# Mutational analysis of a nanobody designed against a DUF465 protein

The target, a DUF465 domain-containing protein from Pseudomonadota, has the sequence: MSLEKQSELRQQLLLLQDEHRAIECTIDEEQLNPLPDQLLMQRHKRRKLQIKEQIVNIENKLLPDIIA

The starting nanobody, numbered sequentially along its chain, is: QVQLQESGGGLVQAGGSLRLSCAASGSTSGIYLMGWYRQAPGKEREFVATISRGGRAVYADSVKGRFTISRDNAKNTVYLQMNSLKPEDTAVYYCAVLEGVDVFSPESYGYWGQGTQVTVSS

The predicted pose of the binder on its target:
Amino acid sequence: MSLEKQSELRQQLLLLQDEHRAIECTIDEEQLNPLPDQLLMQRHKRRKLQIKEQIVNIENKLLPDIIA
Amino acid sequence: QVQLQESGGGLVQAGGSLRLSCAASGSTSGIYLMGWYRQAPGKEREFVATISRGGRAVYADSVKGRFTISRDNAKNTVYLQMNSLKPEDTAVYYCAVLEGVDVFSPESYGYWGQGTQVTVSS
Repeated sequence: MSLEKQSELRQQLLLLQDEHRAIECTIDEEQLNPLPDQLLMQRHKRRKLQIKEQIVNIENKLLPDIIA
Repeated sequence: QVQLQESGGGLVQAGGSLRLSCAASGSTSGIYLMGWYRQAPGKEREFVATISRGGRAVYADSVKGRFTISRDNAKNTVYLQMNSLKPEDTAVYYCAVLEGVDVFSPESYGYWGQGTQVTVSS
């Protein structure tokens, strides 16, 4: 895998990790709400899982000891 | 359901600057990643930049150091500050919201604006 492809994957990983953390913060804040929007909460949780799956996929492509 | 409206495009001389804005409206509480693509005549849409709600950004190599993406979460608005513009930056600039998971694939973006024309003259 080329150095350019590795750099693109690393940057995408950092962006998705930041999105995952932002979703976690949103979920935590909504759980403290006395009148939570449960449909929106389910959408946040589903998006969080979707992003986590992509993070794992990218991490598997970035492990040089798997390749070397 | 999300609507995106770009503004700020125009004609500028090479070396100049423009600032694009993209306001999101509709069901905005679930918007996390937003970005910019551009399309020159006869070419495919090209990734420019994407920013997370937390403010982390990724840029195409062709614009790094010259363009800055930012956002105002309270206004559901994303901005693109374009400095040191070149004739090669001439394109229609589109705002987009990521719904999929591949930041560099236009197919992963589910909502698109109408576009704003940027023309850079020499």

The site is a helical surface where the target's Leu14 and Leu15 lie among polar residues such as Gln12, Asp18, Glu19 and Arg47. All three nanobody CDR loops contribute, and the starting design is the first lead. Structures and binding effects alike are computed and await experimental confirmation.

## 1. L33Q and S52R

Leu33 in CDR1 rests against target Leu15 and Glu19, while Ser52 in CDR2 hydrogen-bonds to target Asp18. Predicted binding after L33Q and S52R is much weaker. No reliable pose emerges; lost hydrophobic contact or crowding by arginine could be responsible.

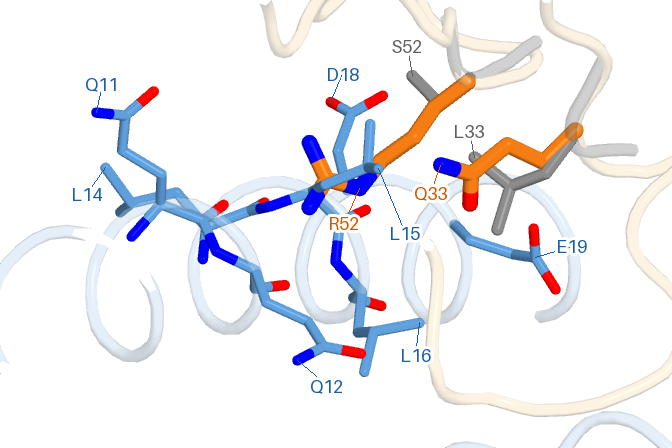
L33Q and S52R overlaid on the earlier pose near target Leu15, Asp18 and Glu19, with old side chains gray, new ones orange and target residues blue. These views use one predicted model apiece and draw its polar contacts as dashes; the text counts only contacts that most of the models share.

## 2. I31P

Ile31 in CDR1 has no consistent target contact. The computed verdict on I31P is neutral, and the current lead stands. Proline also stays clear of the target, probably explaining its tolerance, although binder Leu98 gains a backbone hydrogen bond to target Arg47.

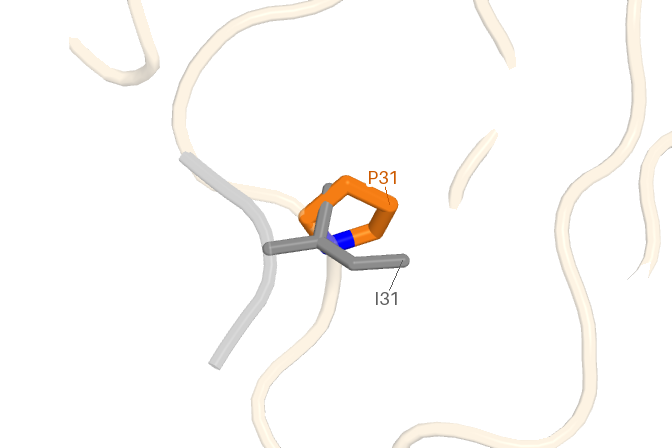
I31P, with no target residue close enough to draw.

## 3. Y32H, G100V and V103M

Tyr32 in CDR1 contacts target Glu19 and Ile23 and hydrogen-bonds to His44. In CDR3, Gly100 and Val103 make backbone hydrogen bonds to target Arg47 and Gln12, respectively. This variant should bind far less avidly than the current lead. It cannot be placed confidently; valine may distort the turn at glycine, but no mutation is isolated.

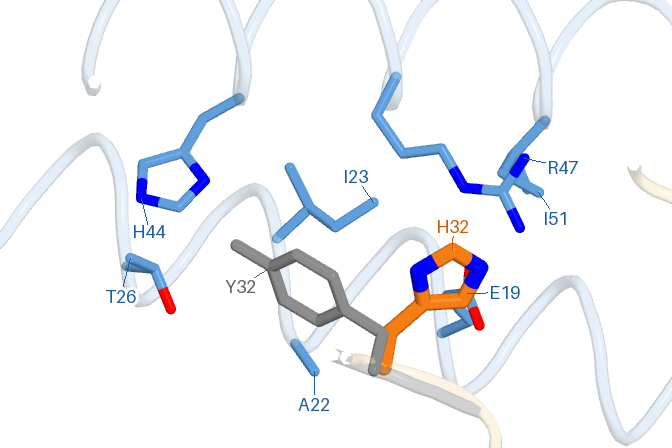
Y32H overlaid on the earlier pose near target Glu19, Ile23 and His44.

## 4. L33R

L33R alone replaces the leucine lying against target Leu15 and Glu19. Modelled binding worsens sharply, with no dependable pose. Although arginine could pair with Glu19, the position appears to need a hydrophobic partner for Leu15, consistent with variant 1.

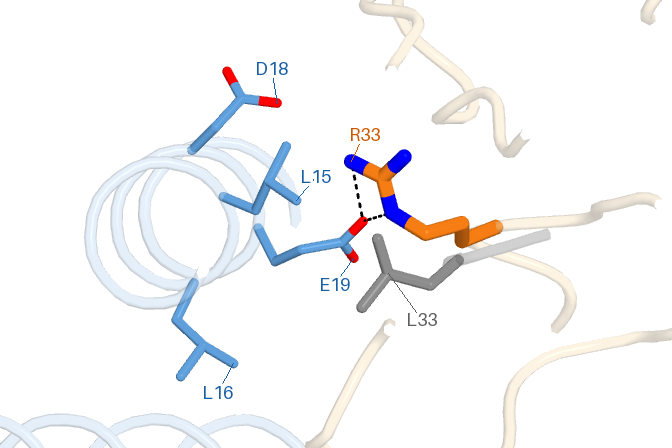
L33R near target Leu15, Asp18 and Glu19.

## 5. V101S and V103I

In CDR3, Val101 touches target Gln50 and Gln54, and Val103 touches target Gln12 and Leu15. Predicted binding after V101S and V103I is about the same, and neither is retained. Ile103 preserves valine's contacts, while Ser101 loses Gln50 but gains a backbone hydrogen bond to Gln54. Small effects may cancel.

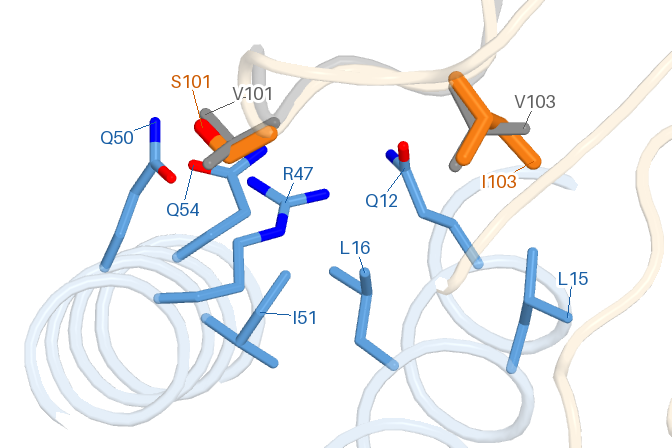
V101S and V103I near target Gln12, Leu15, Gln50 and Gln54.

## 6. S29P, L33I and R56Y

In CDR1, Ser29 touches target Leu40, and Leu33 touches target Leu15 and Glu19. Arg56 in CDR2 lies across target Leu14, Leu15 and Asp18. The computed verdict is a gain, making this variant the current lead.

Each new residue keeps its predecessor's partners. Binder Ser52 now reaches target Leu15 and binder Arg53 reaches target Ala22, while binder Val103 loses Leu15. Tyrosine may cover the leucines better and proline may stiffen CDR1, but their contributions cannot be separated.

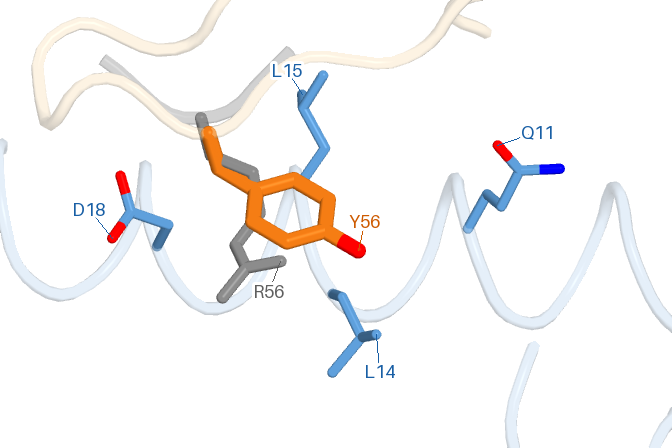
R56Y near target Leu14, Leu15 and Asp18.

## 7. S27Q and Y32R

In CDR1, Ser27 grazes target Arg43, while Tyr32 contacts target Glu19, Ile23 and Arg47 and hydrogen-bonds to His44. This variant should bind far less avidly than the current lead. Gln27 makes no consistent contact. Arg32 reaches target Ile51 but loses Ile23 and His44, and its positive charge approaches Arg47, making repulsion a plausible cause.

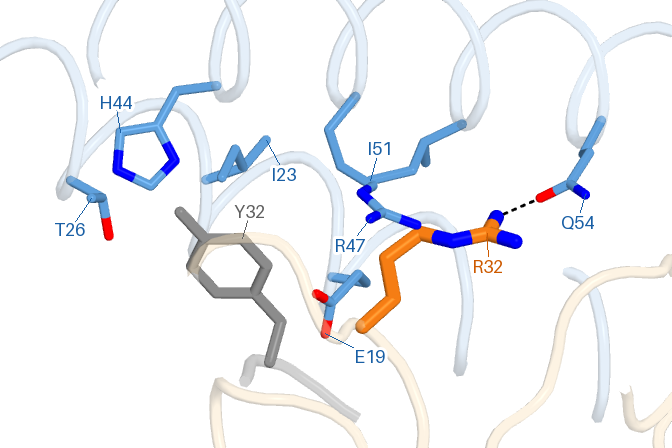
Y32R near target Glu19, Ile23, His44 and Arg47.

## 8. V103I

In the current lead, Val103 contacts target Gln12 but not Leu15. With V103I alone, modelled binding improves, and the mutation is carried forward. Isoleucine keeps the backbone hydrogen bond to Gln12 and restores contact with Leu15, probably through its extra carbon. In variant 5, the parent valine already reached Leu15, perhaps leaving less to gain.

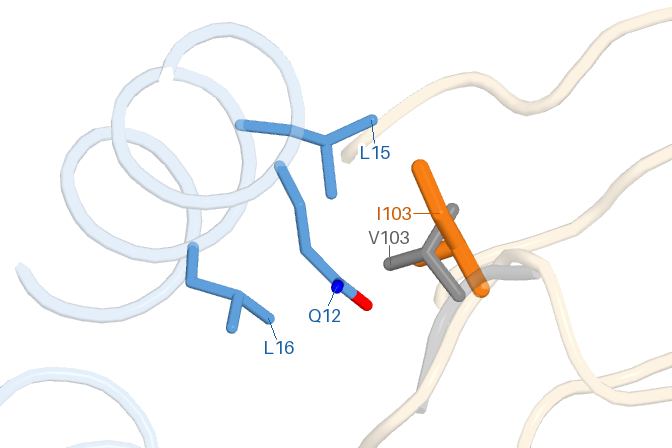
V103I near target Gln12, Leu15 and Leu16.

## 9. Y59S

Tyr59 in CDR2 only brushes target Gln11. Predicted binding after Y59S is essentially unchanged, so tyrosine stays. Serine is equally peripheral, suggesting that the ring contributes little to the interface.

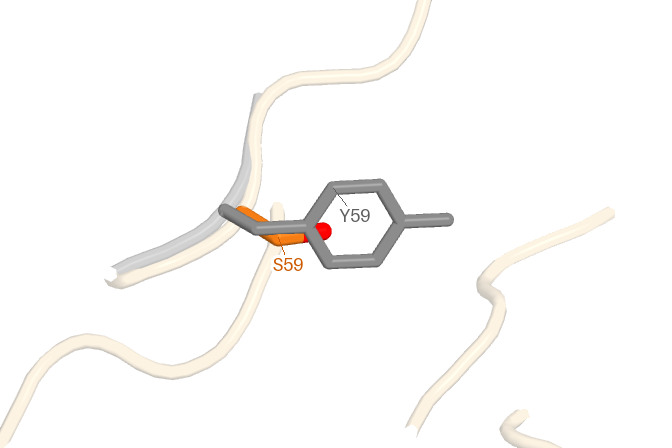
Y59S, with no target residue close enough to draw.

## 10. Y59W and I103L

Tyr59 lies at the margin near target Gln11, while Ile103 contacts target Gln12 and Leu15. The computed verdict on the pair is a loss. Trp59 remains marginal, and Leu103 keeps isoleucine's partners while adding target Leu16. The contacts do not explain the decline.

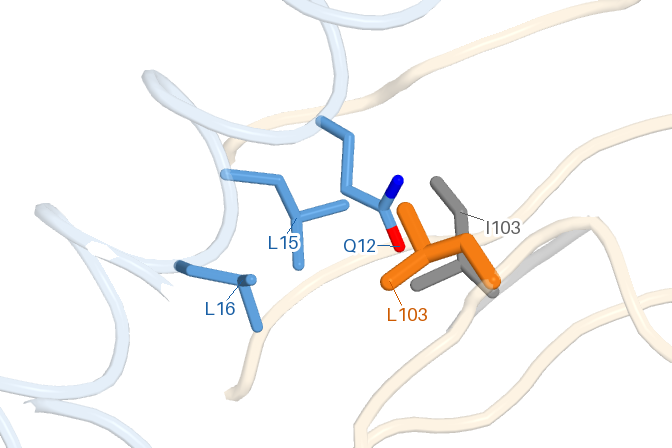
I103L near target Gln12, Leu15 and Leu16.

## 11. I33L, L98E and F104L

Ile33 meets target Leu15 and Glu19. In CDR3, Leu98 makes a backbone hydrogen bond to target Arg47, and Phe104 rests on target Glu8 and Gln12. This variant should bind far less avidly than the current lead, and no credible pose is found. Since earlier leads accommodate Leu33, the new charge at 98 or the missing ring at 104 seems the likelier cause.

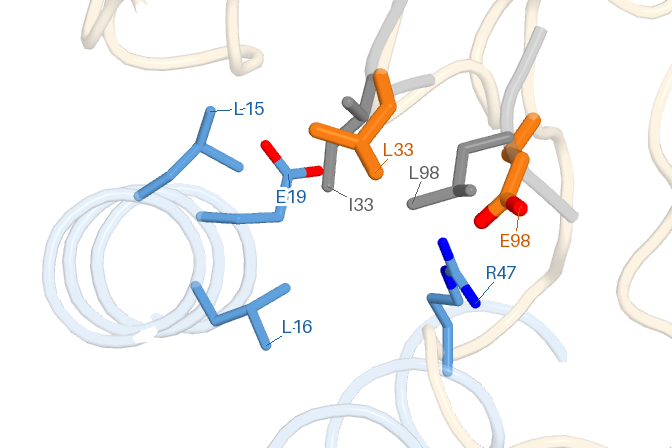
I33L and L98E overlaid on the earlier pose near target Leu15, Glu19 and Arg47.

## 12. T28D, S52L and G54S

Thr28 in CDR1 has no consistent contact. Ser52 sits against target Leu15, Asp18 and Glu19, hydrogen-bonding to Asp18, which nearby binder Gly54 grazes. With these mutations, modelled binding worsens greatly and the pose becomes uncertain. As in variant 1, a bulky residue replaces the hydroxyl at 52, suggesting a tight polar site, though neither variant isolates it.

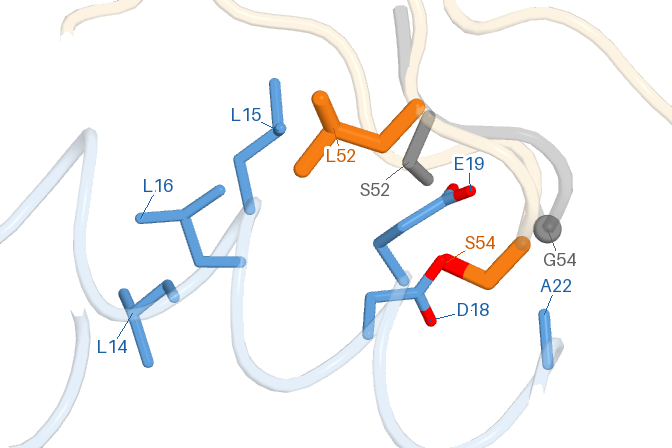
S52L and G54S overlaid on the earlier pose near target Leu15, Asp18 and Glu19.

## 13. V58P and D102L

Val58 in CDR2 contacts target Gln11 and Leu15, while Asp102 in CDR3 skims target Gln12 and Gln54. Predicted binding after V58P and D102L is weaker. Unchanged contacts leave this unexplained, although proline might strain the backbone.

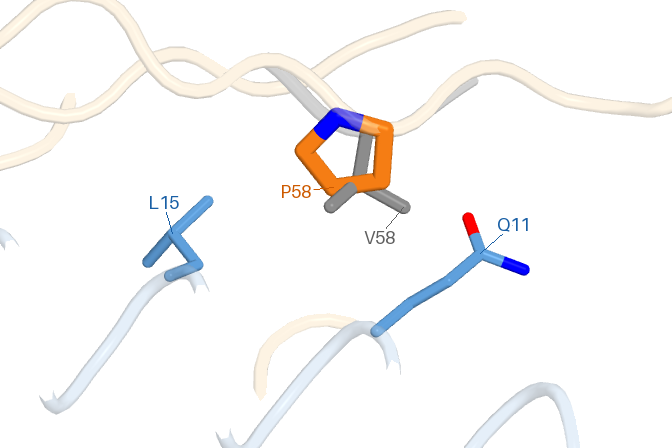
V58P near target Gln11 and Leu15.

## 14. T50V, I51Y and R53N

In CDR2, Thr50 rests on target Leu15, which Ile51 only grazes. Arg53 touches target Ala22 and hydrogen-bonds to Thr26 and, through backbone, Glu19. The computed verdict is a loss. Asn53 trades Ala22 and Thr26 for a further bond to Glu19, Val50 scarcely reaches Leu15, and Tyr51 loses contact. Looser packing around Leu15 may be the cost.

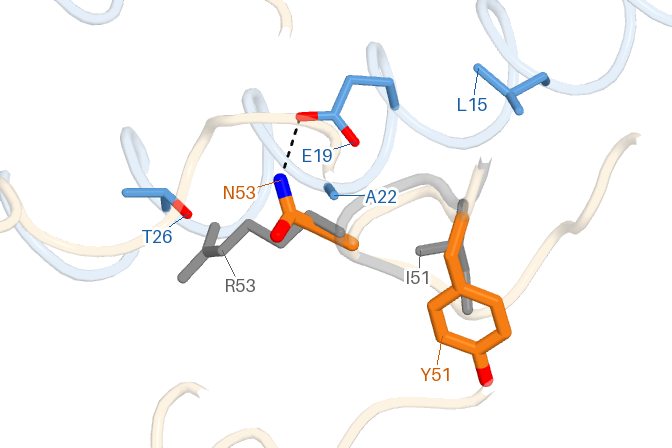
R53N and I51Y near target Leu15, Glu19, Ala22 and Thr26.

## 15. G55A

Gly55 in CDR2 makes only glancing contact with target Asp18. The G55A variant should bind about as avidly as the current lead, which is retained. Alanine is just as peripheral, so its methyl group probably adds little.

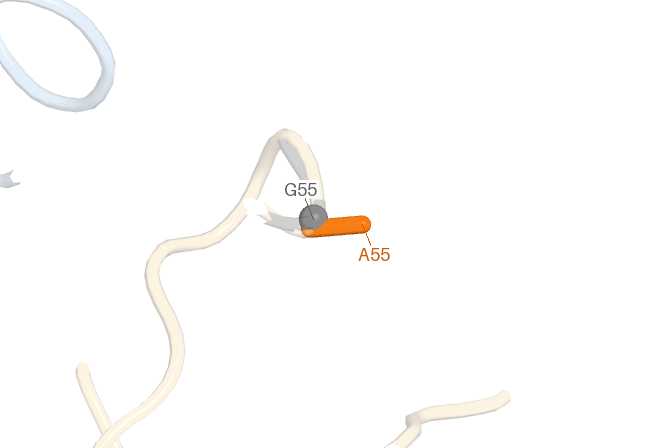
G55A, with no target residue close enough to draw.

## 16. V101E

Val101 lies against target Gln50 and Gln54. With V101E, modelled binding worsens. Glutamate gains hydrogen bonds to target Asn57 and, through backbone, Gln12, but leaves Gln50, and binder Gly100 loses its bond to target Arg47. Since serine is tolerated in variant 5, the longer, charged side chain may be shifting CDR3.

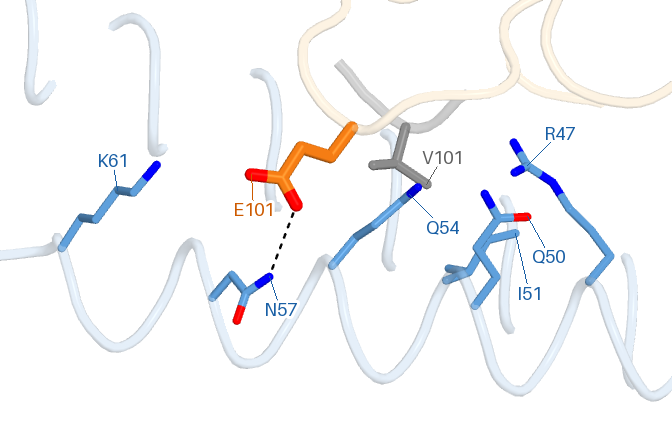
V101E near target Arg47, Gln50, Gln54 and Asn57.

## 17. Y32I and R53S

In the current lead's model, Tyr32 only brushes target Glu19, while Arg53 contacts target Glu19, Ala22 and Thr26. Predicted binding after Y32I and R53S is stronger, and both are kept.

Ile32 remains marginal. Ser53 adds a hydrogen bond to Glu19, and binder Ile31 now meets Ala22, perhaps using space vacated by arginine. Asn53 forms a similar bond in variant 14, so that bond alone does not guarantee a gain.

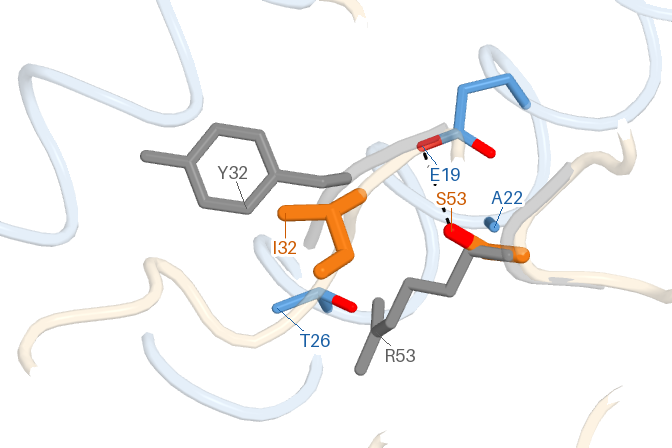
R53S and Y32I near target Glu19, Ala22 and Thr26.

Variant 17 is the best design overall, carrying S29P, Y32I, L33I, R53S, R56Y and V103I. It has a confidently modelled interface and is predicted to bind far better than the start.

Its sequence is: QVQLQESGGGLVQAGGSLRLSCAASGSTPGIIIMGWYRQAPGKEREFVATISSGGYAVYADSVKGRFTISRDNAKNTVYLQMNSLKPEDTAVYYCAVLEGVDIFSPESYGYWGQGTQVTVSS

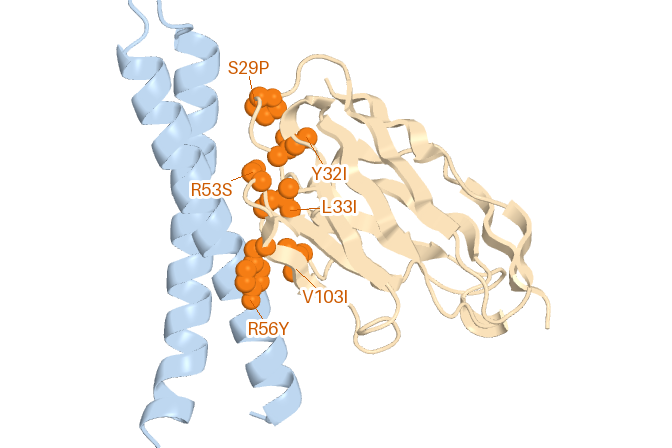
The final complex, with the target pale blue, the binder pale orange and side chains that differ from the start as orange spheres.

## What the target asks of a binder

The predictions favor enclosing target Leu15 with uncharged, largely hydrophobic side chains: the binder's Ile33, Thr50, Tyr56, Val58 and Ile103. Isoleucine at 103 is the only benefit shown in isolation. Small polar residues at binder positions 52 and 53 suit target Asp18 and Glu19, while binder Ile31 covers target Ala22, Ile23 and Thr26. In CDR3, the models favor preserving the backbone hydrogen bonds from residues 98–100 to target Arg47 and from 103 to target Gln12, with Phe104 against target Glu8 and Gln12.

They disfavor arginine at binder position 33 and glutamate at 101. Evidence from combined mutations also argues against bulk at 52 and positive charge at 32, near target Arg47. Binder positions 55 and 59 appear to offer little.